Biochemist: The target is a bacterial antitoxin SocA-like Panacea domain-containing protein, with this sequence: MADAKLGMKAGLARFSMRWTMVEAVDVAAYILTLTGPVTTMKLQKLVFYTQARFLVKNGKPLFRNRIEAWINGPVVPDLFHRHTGMFMIGPGQLAASAGLSDRAREAASAVVRVLGPFSGEQLRQLSHNEKPWQDARHGREPEDRSDQEISIEAMRTFYSSPECANPALR

The starting design is a 68-residue minibinder: GKVPEWVRELFEVFEEVYKKKGKPFTEEEIEEINRAYAKKKGKSEEDLEEALRWVRDAHGEAVAIMKP

The predicted pose of the binder on its target:
Amino acid sequence: MADAKLGMKAGLARFSMRWTMVEAVDVAAYILTLTGPVTTMKLQKLVFYTQARFLVKNGKPLFRNRIEAWINGPVVPDLFHRHTGMFMIGPGQLAASAGLSDRAREAASAVVRVLGPFSGEQLRQLSHNEKPWQDARHGREPEDRSDQEISIEAMRTFYSSPECANPALR
Amino acid sequence: GKVPEWVRELFEVFEEVYKKKGKPFTEEEIEEINRAYAKKKGKSEEDLEEALRWVRDAHGEAVAIMKP
Repeated sequence: MADAKLGMKAGLARFSMRWTMVEAVDVAAYILTLTGPVTTMKLQKLVFYTQARFLVKNGKPLFRNRIEAWINGPVVPDLFHRHTGMFMIGPGQLAASAGLSDRAREAASAVVRVLGPFSGEQLRQLSHNEKPWQDARHGREPEDRSDQEISIEAMRTFYSSPECANPALR
Repeated sequence: GKVPEWVRELFEVFEEVYKKKGKPFTEEEIEEINRAYAKKKGKSEEDLEEALRWVRDAHGEAVAIMKP
């Protein structure tokens, strides 16, 4: 009886770890294996759009890290702190703690295939033309600082809608 | 295009300096570091201009992403 309860508890702990969502840094690390070196701006945008695509295709967020509507587009601050001060970032420069599922890898690969040819500046501009970033700015001037969250629901609503023309979300 | 290997090395030079400096580079600093490294590697003026484009673009995007 006690041994069975202890064994179940250990099994539930391992099961819980297997079902734990990945972190944005794990997504970023995988993206870098696909792109090679990119600017830190471009990495942030590719991670953002991977979350958006995964959400649209699978109905659930890929990672729980907060996304904020910064001056230059969506940023994951937890990821930003992993590349502070870097210009370019390449494979192996982020310490990932978990691998991605097949569905997560598919989302990242699709985003990289479609958006990878764009510069970080072009991706910034793309994000500025989309409601999730715009609405999270709450009418602020483009140069005003903001740490307002871009919610999962705002992303689901716009990126799954017919109004979204983003090629990575079709 | 692909980032030339010697330019990737140059990015590492800039990143090491940035870690100590803690501030964005001026255009003068970018040109000085690029020119010195290009000379060290025996690169042409055309190669230098290519490296300058890569470094300026990456630096500009890195500075931009720092703004909340």

Where does it sit?

Structural biologist: The binder's first and third helices, along with its loop residue F25, gather around a target loop bearing F87 and M88. The third helix continues past the target's T39, M41 and F80, and the binder's tail lies against the target's W70 and I71. All structures and effects on binding here come from computation rather than experiment.

Biochemist: What does M66F do to the binder?

Structural biologist: It is predicted to impair binding. M66, near the end of the third helix, rests against the target's F80, whereas the mutant has no reliable modelled position. A rigid ring may fit poorly where a flexible methionine can adapt. The starting design remains the baseline, meaning the best design so far, on which each mutant is built.

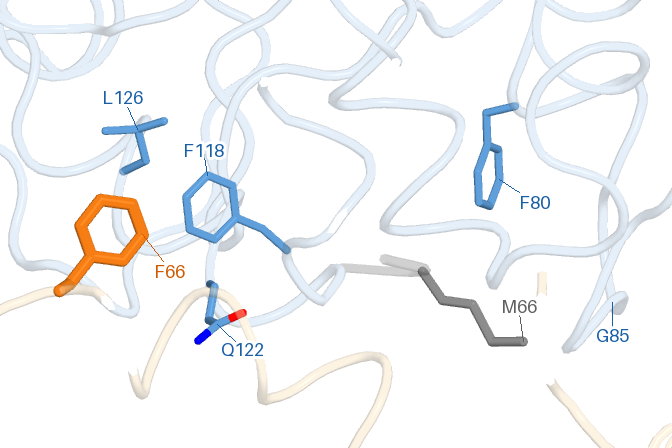
M66F is overlaid on the baseline pose near target F80 and L126, with the old side chain gray, the new one orange and target residues blue. Each close-up shows one of several predicted models, with close polar atoms joined by dashes; some don't hold up in repeat predictions, and the text doesn't count them.

Biochemist: How about F11L/E15R/H59L/K67R?

Structural biologist: That mutant comes out behind in the prediction. In the baseline, F11 touches target M88 and E15 hydrogen-bonds to its backbone, while H59 meets target F87 and K67 meets target I71. With all four changed, the binder's placement is uncertain, and no single edit can be blamed.

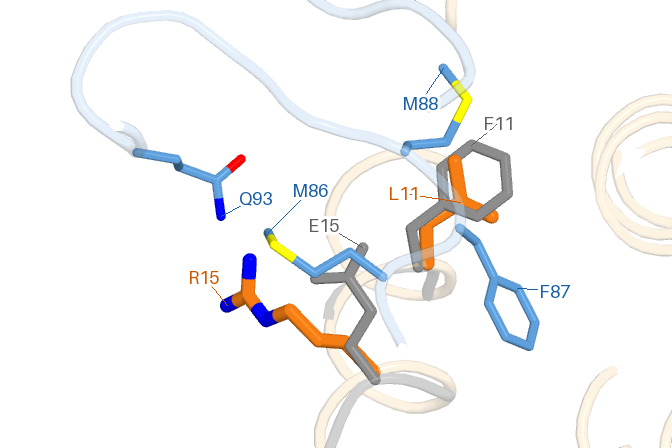
E15R and F11L are superimposed on the baseline pose beside target M86, F87 and M88.

Biochemist: And I65T, in the third helix?

Structural biologist: It is expected to reduce affinity. I65 nestles among the target's M41, Q44 and V75. The mutant gives no dependable structure of the complex, but the smaller, more polar threonine would plausibly cover less of this largely nonpolar patch.

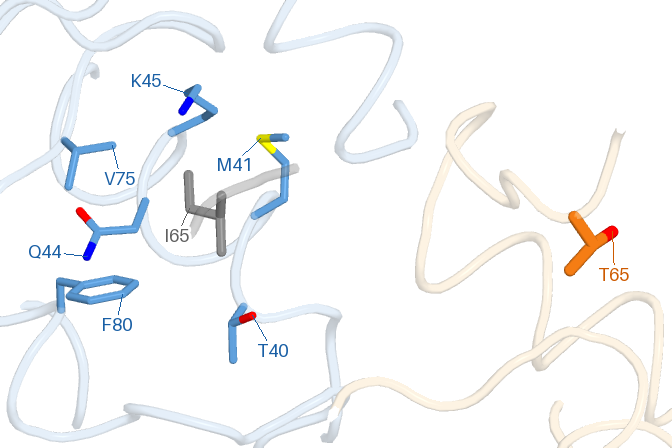
I65T is laid onto the baseline pose among target M41, Q44 and V75.

Biochemist: What happens with Y18V/F25S/I65Y/P68N?

Structural biologist: The combination is predicted to be damaging. It removes two aromatic rings from around target F87, puts a bulky one where I65 meets target M41, and replaces the proline lying against target W70 and R145. The new contacts cannot be trusted, and the effects of the edits cannot be separated.

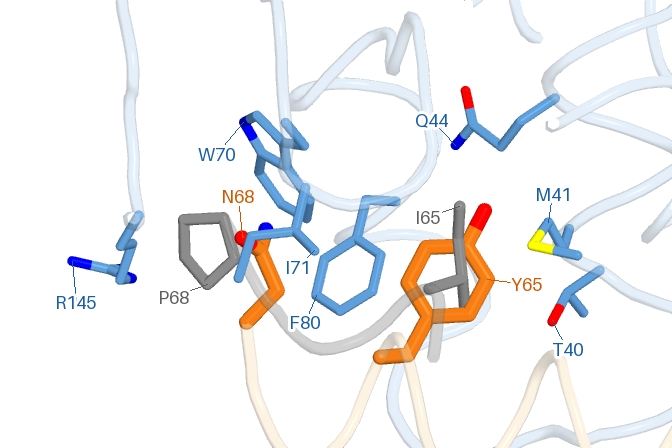
I65Y and P68N appear with target M41, Q44, W70 and R145.

Biochemist: What about I65L?

Structural biologist: This edit is predicted to improve binding, and it enters the baseline. Leucine keeps the contacts with target M41 and Q44, and trades V75 for the target's T40 and F80. Elsewhere, binder F11 and A58 gain contact with target F87, although E15 loses its hydrogen bond to target M88. Since leucine and isoleucine are the same size, the likely advantage is shape, with the branch placed farther from the backbone.

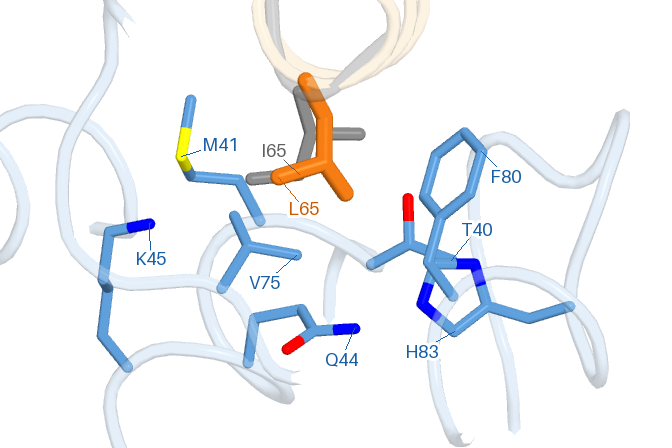
I65L is shown among target T40, M41, Q44, V75 and F80.

Biochemist: How does F25I fare?

Structural biologist: It falls far behind in the prediction. F25 reaches from a binder loop to target F87, and with isoleucine there the complex cannot be modelled with confidence. Hydrophobicity alone seems insufficient, and the ring's reach or flat face may matter.

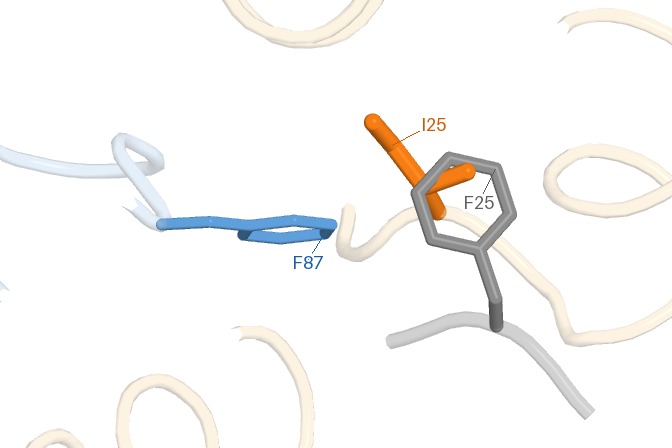
F25I is shown beside target F87.

Biochemist: And D57Y?

Structural biologist: It is predicted to be advantageous and is carried forward. The aspartate, in the third helix, has no stable partner on the target, whereas tyrosine reaches target T39. The binder's W54 also comes into contact with target M88. The larger side chain probably extends the buried surface at this edge of the site.

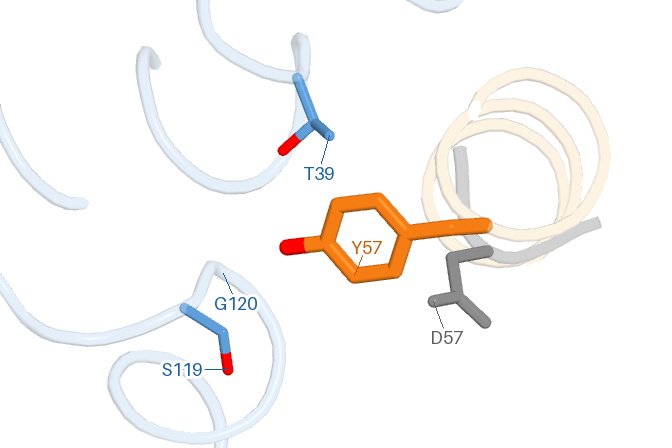
D57Y appears near target T39, S119 and G120.

Biochemist: What does L65E do?

Structural biologist: It is expected to reduce affinity sharply. Leucine sits against the target's T40, M41, Q44 and F80, while the glutamate mutant has no convincing placement. Burying a carboxylate there would presumably cost it its water with little compensation.

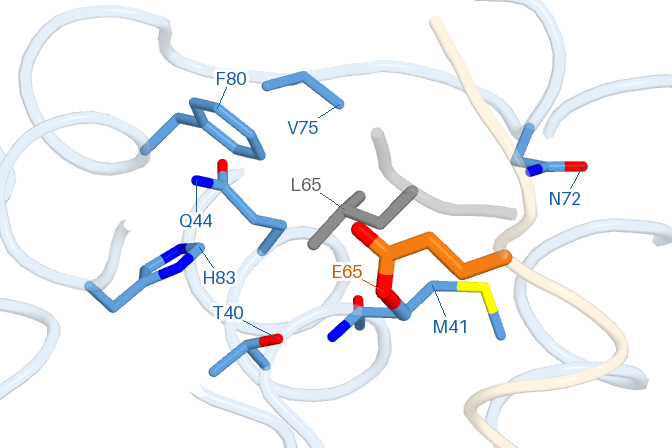
L65E is shown among target T40, M41, Q44 and F80.

Biochemist: How about F11I/F25M/A58G/E61D?

Structural biologist: That set is predicted to be severely damaging. F11, F25 and A58 all touch target F87 in the baseline, and E61 hydrogen-bonds to target T39 and the backbone of target G120 and E121. Aspartate might fall short of those partners, and glycine might loosen the helix, but with no reliable pose and four simultaneous edits, these remain guesses.

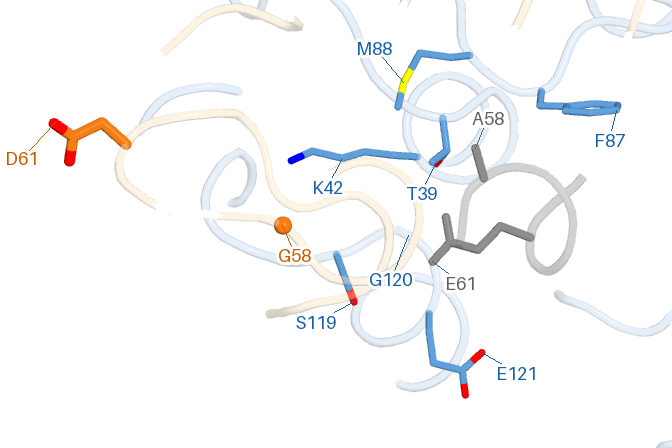
E61D and A58G are overlaid on the baseline pose near target T39, F87, G120 and E121.

Biochemist: What is the outcome of E15H, in the first helix?

Structural biologist: It comes out far ahead in the prediction and joins the baseline. The glutamate at this stage lies against target M86, and histidine does the same, so the contacts do not explain the gain. Losing the negative charge or presenting a ring to the methionine could contribute.

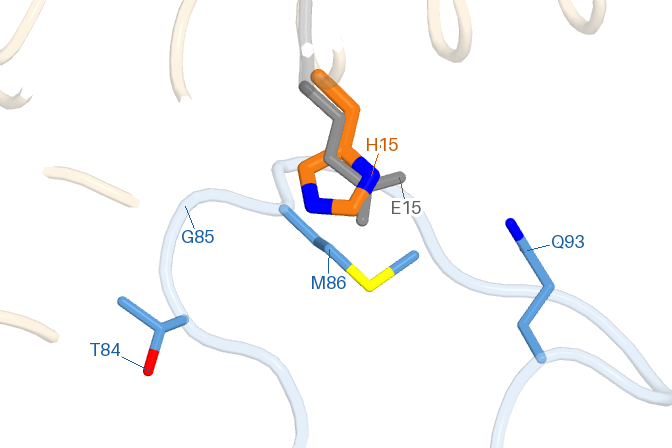
E15H appears beside target G85, M86 and Q93.

Biochemist: And P68Y, at the binder's C-terminus?

Structural biologist: It is predicted to be tolerated, with no clear gain, so proline stays. Proline touches target W70 and R145 and makes backbone hydrogen bonds with target I71 and S146. Tyrosine retains only the W70 contact. Perhaps its broad ring compensates, though the contacts alone do not account for the tie.

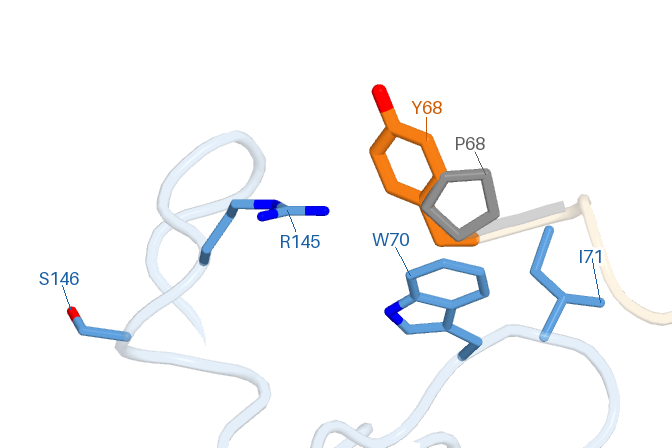
P68Y is shown with target W70, I71, R145 and S146.

Biochemist: What about its neighbour, with K67G?

Structural biologist: Binding is predicted to suffer. K67 lies against target I71, and their backbones share a hydrogen bond. Glycine gives up both interactions, and its backbone bonds to target R145 instead. Binder A64 and M66 also lose their packing against target N72 and F80, respectively, suggesting that a more flexible tail unsettles the end of the helix.

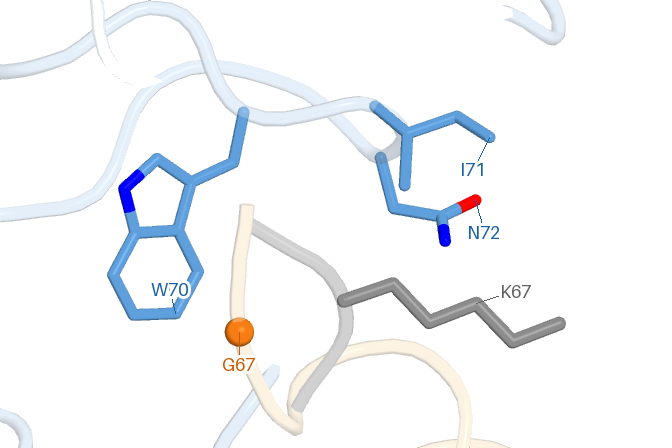
K67G appears beside target W70, I71 and N72.

Biochemist: How does F25L compare with the baseline?

Structural biologist: It comes out behind in the prediction. Leucine still touches target F87, and binder H15 even gains contact with that residue, plus hydrogen bonds to the backbone of target F87 and M88. Those additions do not rescue the mutant. Together with F25I, this suggests that an aliphatic side chain is a poor substitute for the aromatic pairing.

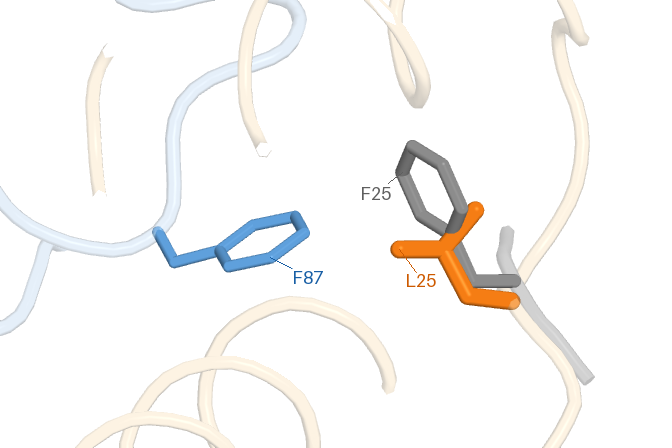
F25L is shown next to target F87.

Biochemist: What happens with A58F?

Structural biologist: It is predicted to impair binding greatly. Alanine, in the third helix, touches target F87, while phenylalanine also reaches the target's V38, T39 and M88. Binder R8 picks up target M88, but W54 loses it, and A64 no longer packs against target N72. The ring probably wedges into a close fit and shifts the helix, so more contacts at one position need not mean a better interface.

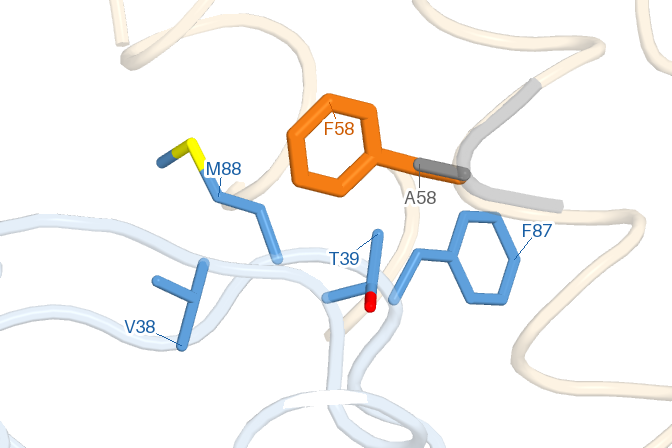
A58F appears among target V38, T39, F87 and M88.

Biochemist: And H15Q/Y18W/F25V/Y57H?

Structural biologist: Together they are expected to reduce affinity. Glutamine keeps the contact with target M86, and tryptophan adds target F87 to the existing G85 contact. However, valine only grazes F87, and histidine loses the hold that Y57 has on target T39. Those two losses are plausible causes, though this mutant isolates neither.

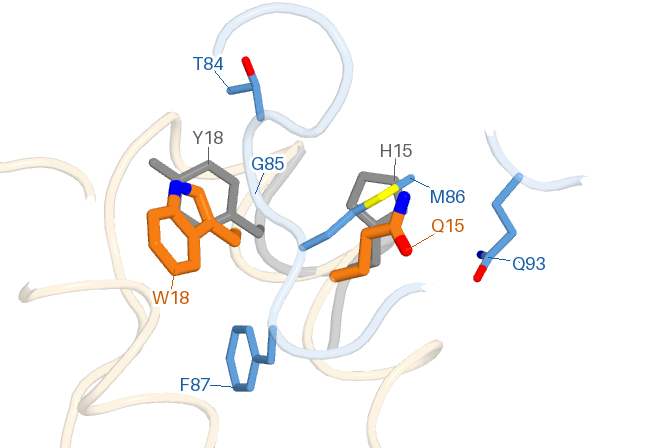
H15Q and Y18W are shown near target G85, M86 and F87.

Biochemist: What does Y18T do on its own?

Structural biologist: It is predicted to be damaging. Both side chains touch target G85 from the first helix, and binder H15 gains packing and a backbone-directed hydrogen bond with target F87, so the contacts offer no clear explanation. A broad ring may cover the exposed backbone at glycine better than threonine can.

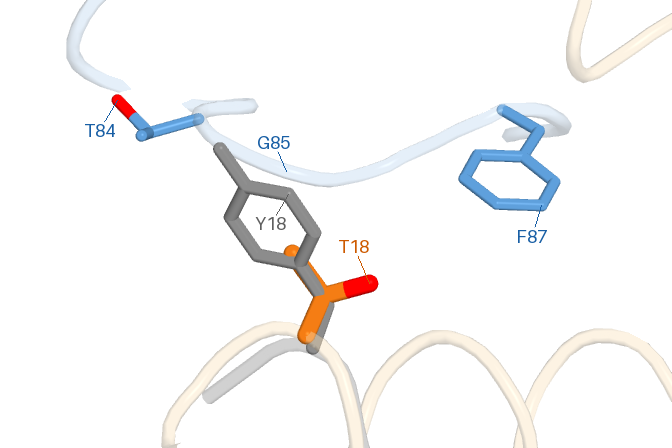
Y18T appears beside target T84, G85 and F87.

Biochemist: How about R8L/H15R/K20E/P68R?

Structural biologist: This mutant is expected to enhance affinity, and all four edits pass into the baseline. In the first helix, L8 keeps the contact with target P37, R15 keeps target M86, and position 20 still has no lasting partner. R68 preserves proline's contacts with target W70, R145 and S146, loses the backbone bond to target I71, and hydrogen-bonds through its own backbone to target R137. The tail shows the clearest change, but the credit belongs to the set.

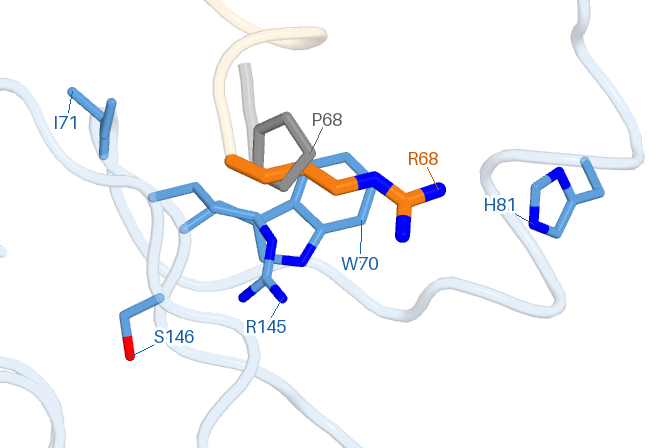
P68R is shown with target W70, I71, R145 and S146.

Biochemist: What about D47E?

Structural biologist: It is predicted to be neutral, and the baseline keeps aspartate. Neither side chain at this third-helix position engages the target steadily, and the charge is unchanged.

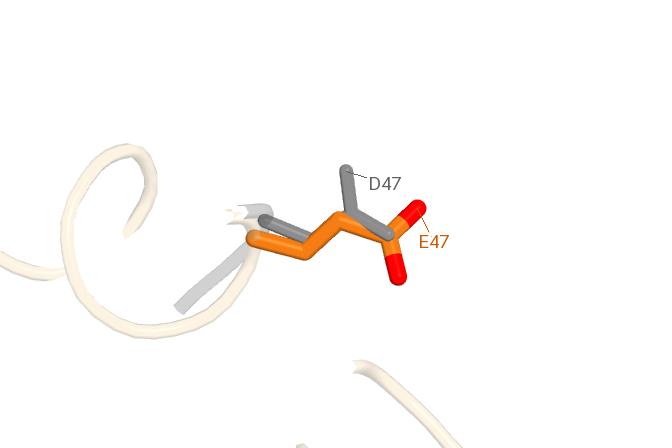
D47E is shown with no target residue close enough to be drawn.

Biochemist: And A64M?

Structural biologist: It comes out about level in the prediction, so alanine stays. The backbone hydrogen bond to target N72 persists, and methionine adds packing against target N72 and R124. Contact with these polar side chains may offer too little to repay the cost of ordering a flexible methionine.

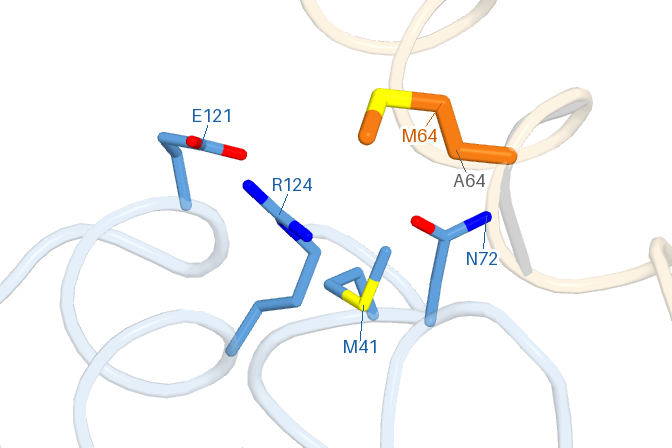
A64M appears near target M41, N72 and R124.

Biochemist: Which design is best overall?

Structural biologist: The one carrying R8L/E15R/K20E/D57Y/I65L/P68R. It is predicted to bind far better than the start, and its interface is modelled with confidence. Its sequence is: GKVPEWVLELFEVFREVYKEKGKPFTEEEIEEINRAYAKKKGKSEEDLEEALRWVRYAHGEAVALMKR

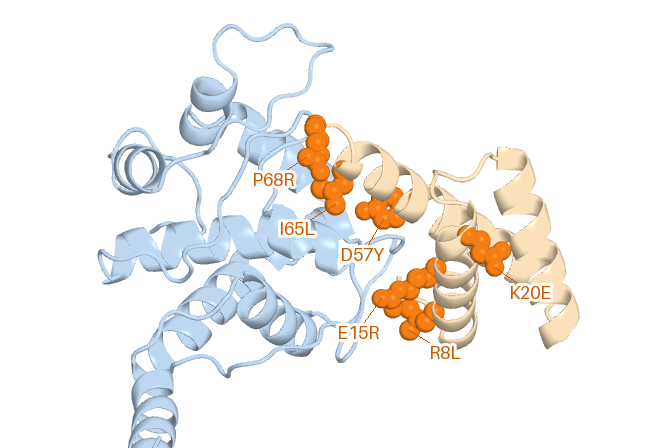
The final complex shows the target in pale blue and the binder in pale orange, with side chains that differ from the start as orange spheres.

Biochemist: So what does this target want from a binder?

Structural biologist: The predictions favor surrounding target F87 with binder F11, F14, F25 and H59, alongside small residues at 58 and 62. Phenylalanine is preferred to leucine or isoleucine at 25, and alanine is strongly preferred to phenylalanine at 58. Along the same target loop, tyrosine suits binder position 18. At 15, histidine is much preferred to glutamate, and arginine serves as part of the best combination.

On the third helix, they favor leucine at 65 against target M41 and F80, methionine at 66, and tyrosine at 57 against target T39. Binder E61 supplies hydrogen bonds nearby, although no mutant isolates its contribution. The tail lies along target W70 and I71, held partly by backbone hydrogen bonds, and accepts several side chains at 68.

The changes to avoid, according to the predictions, are a polar or charged residue at 65, a bulky ring at 58 or 66, loss of the ring at 18 or 25, and glycine at 67.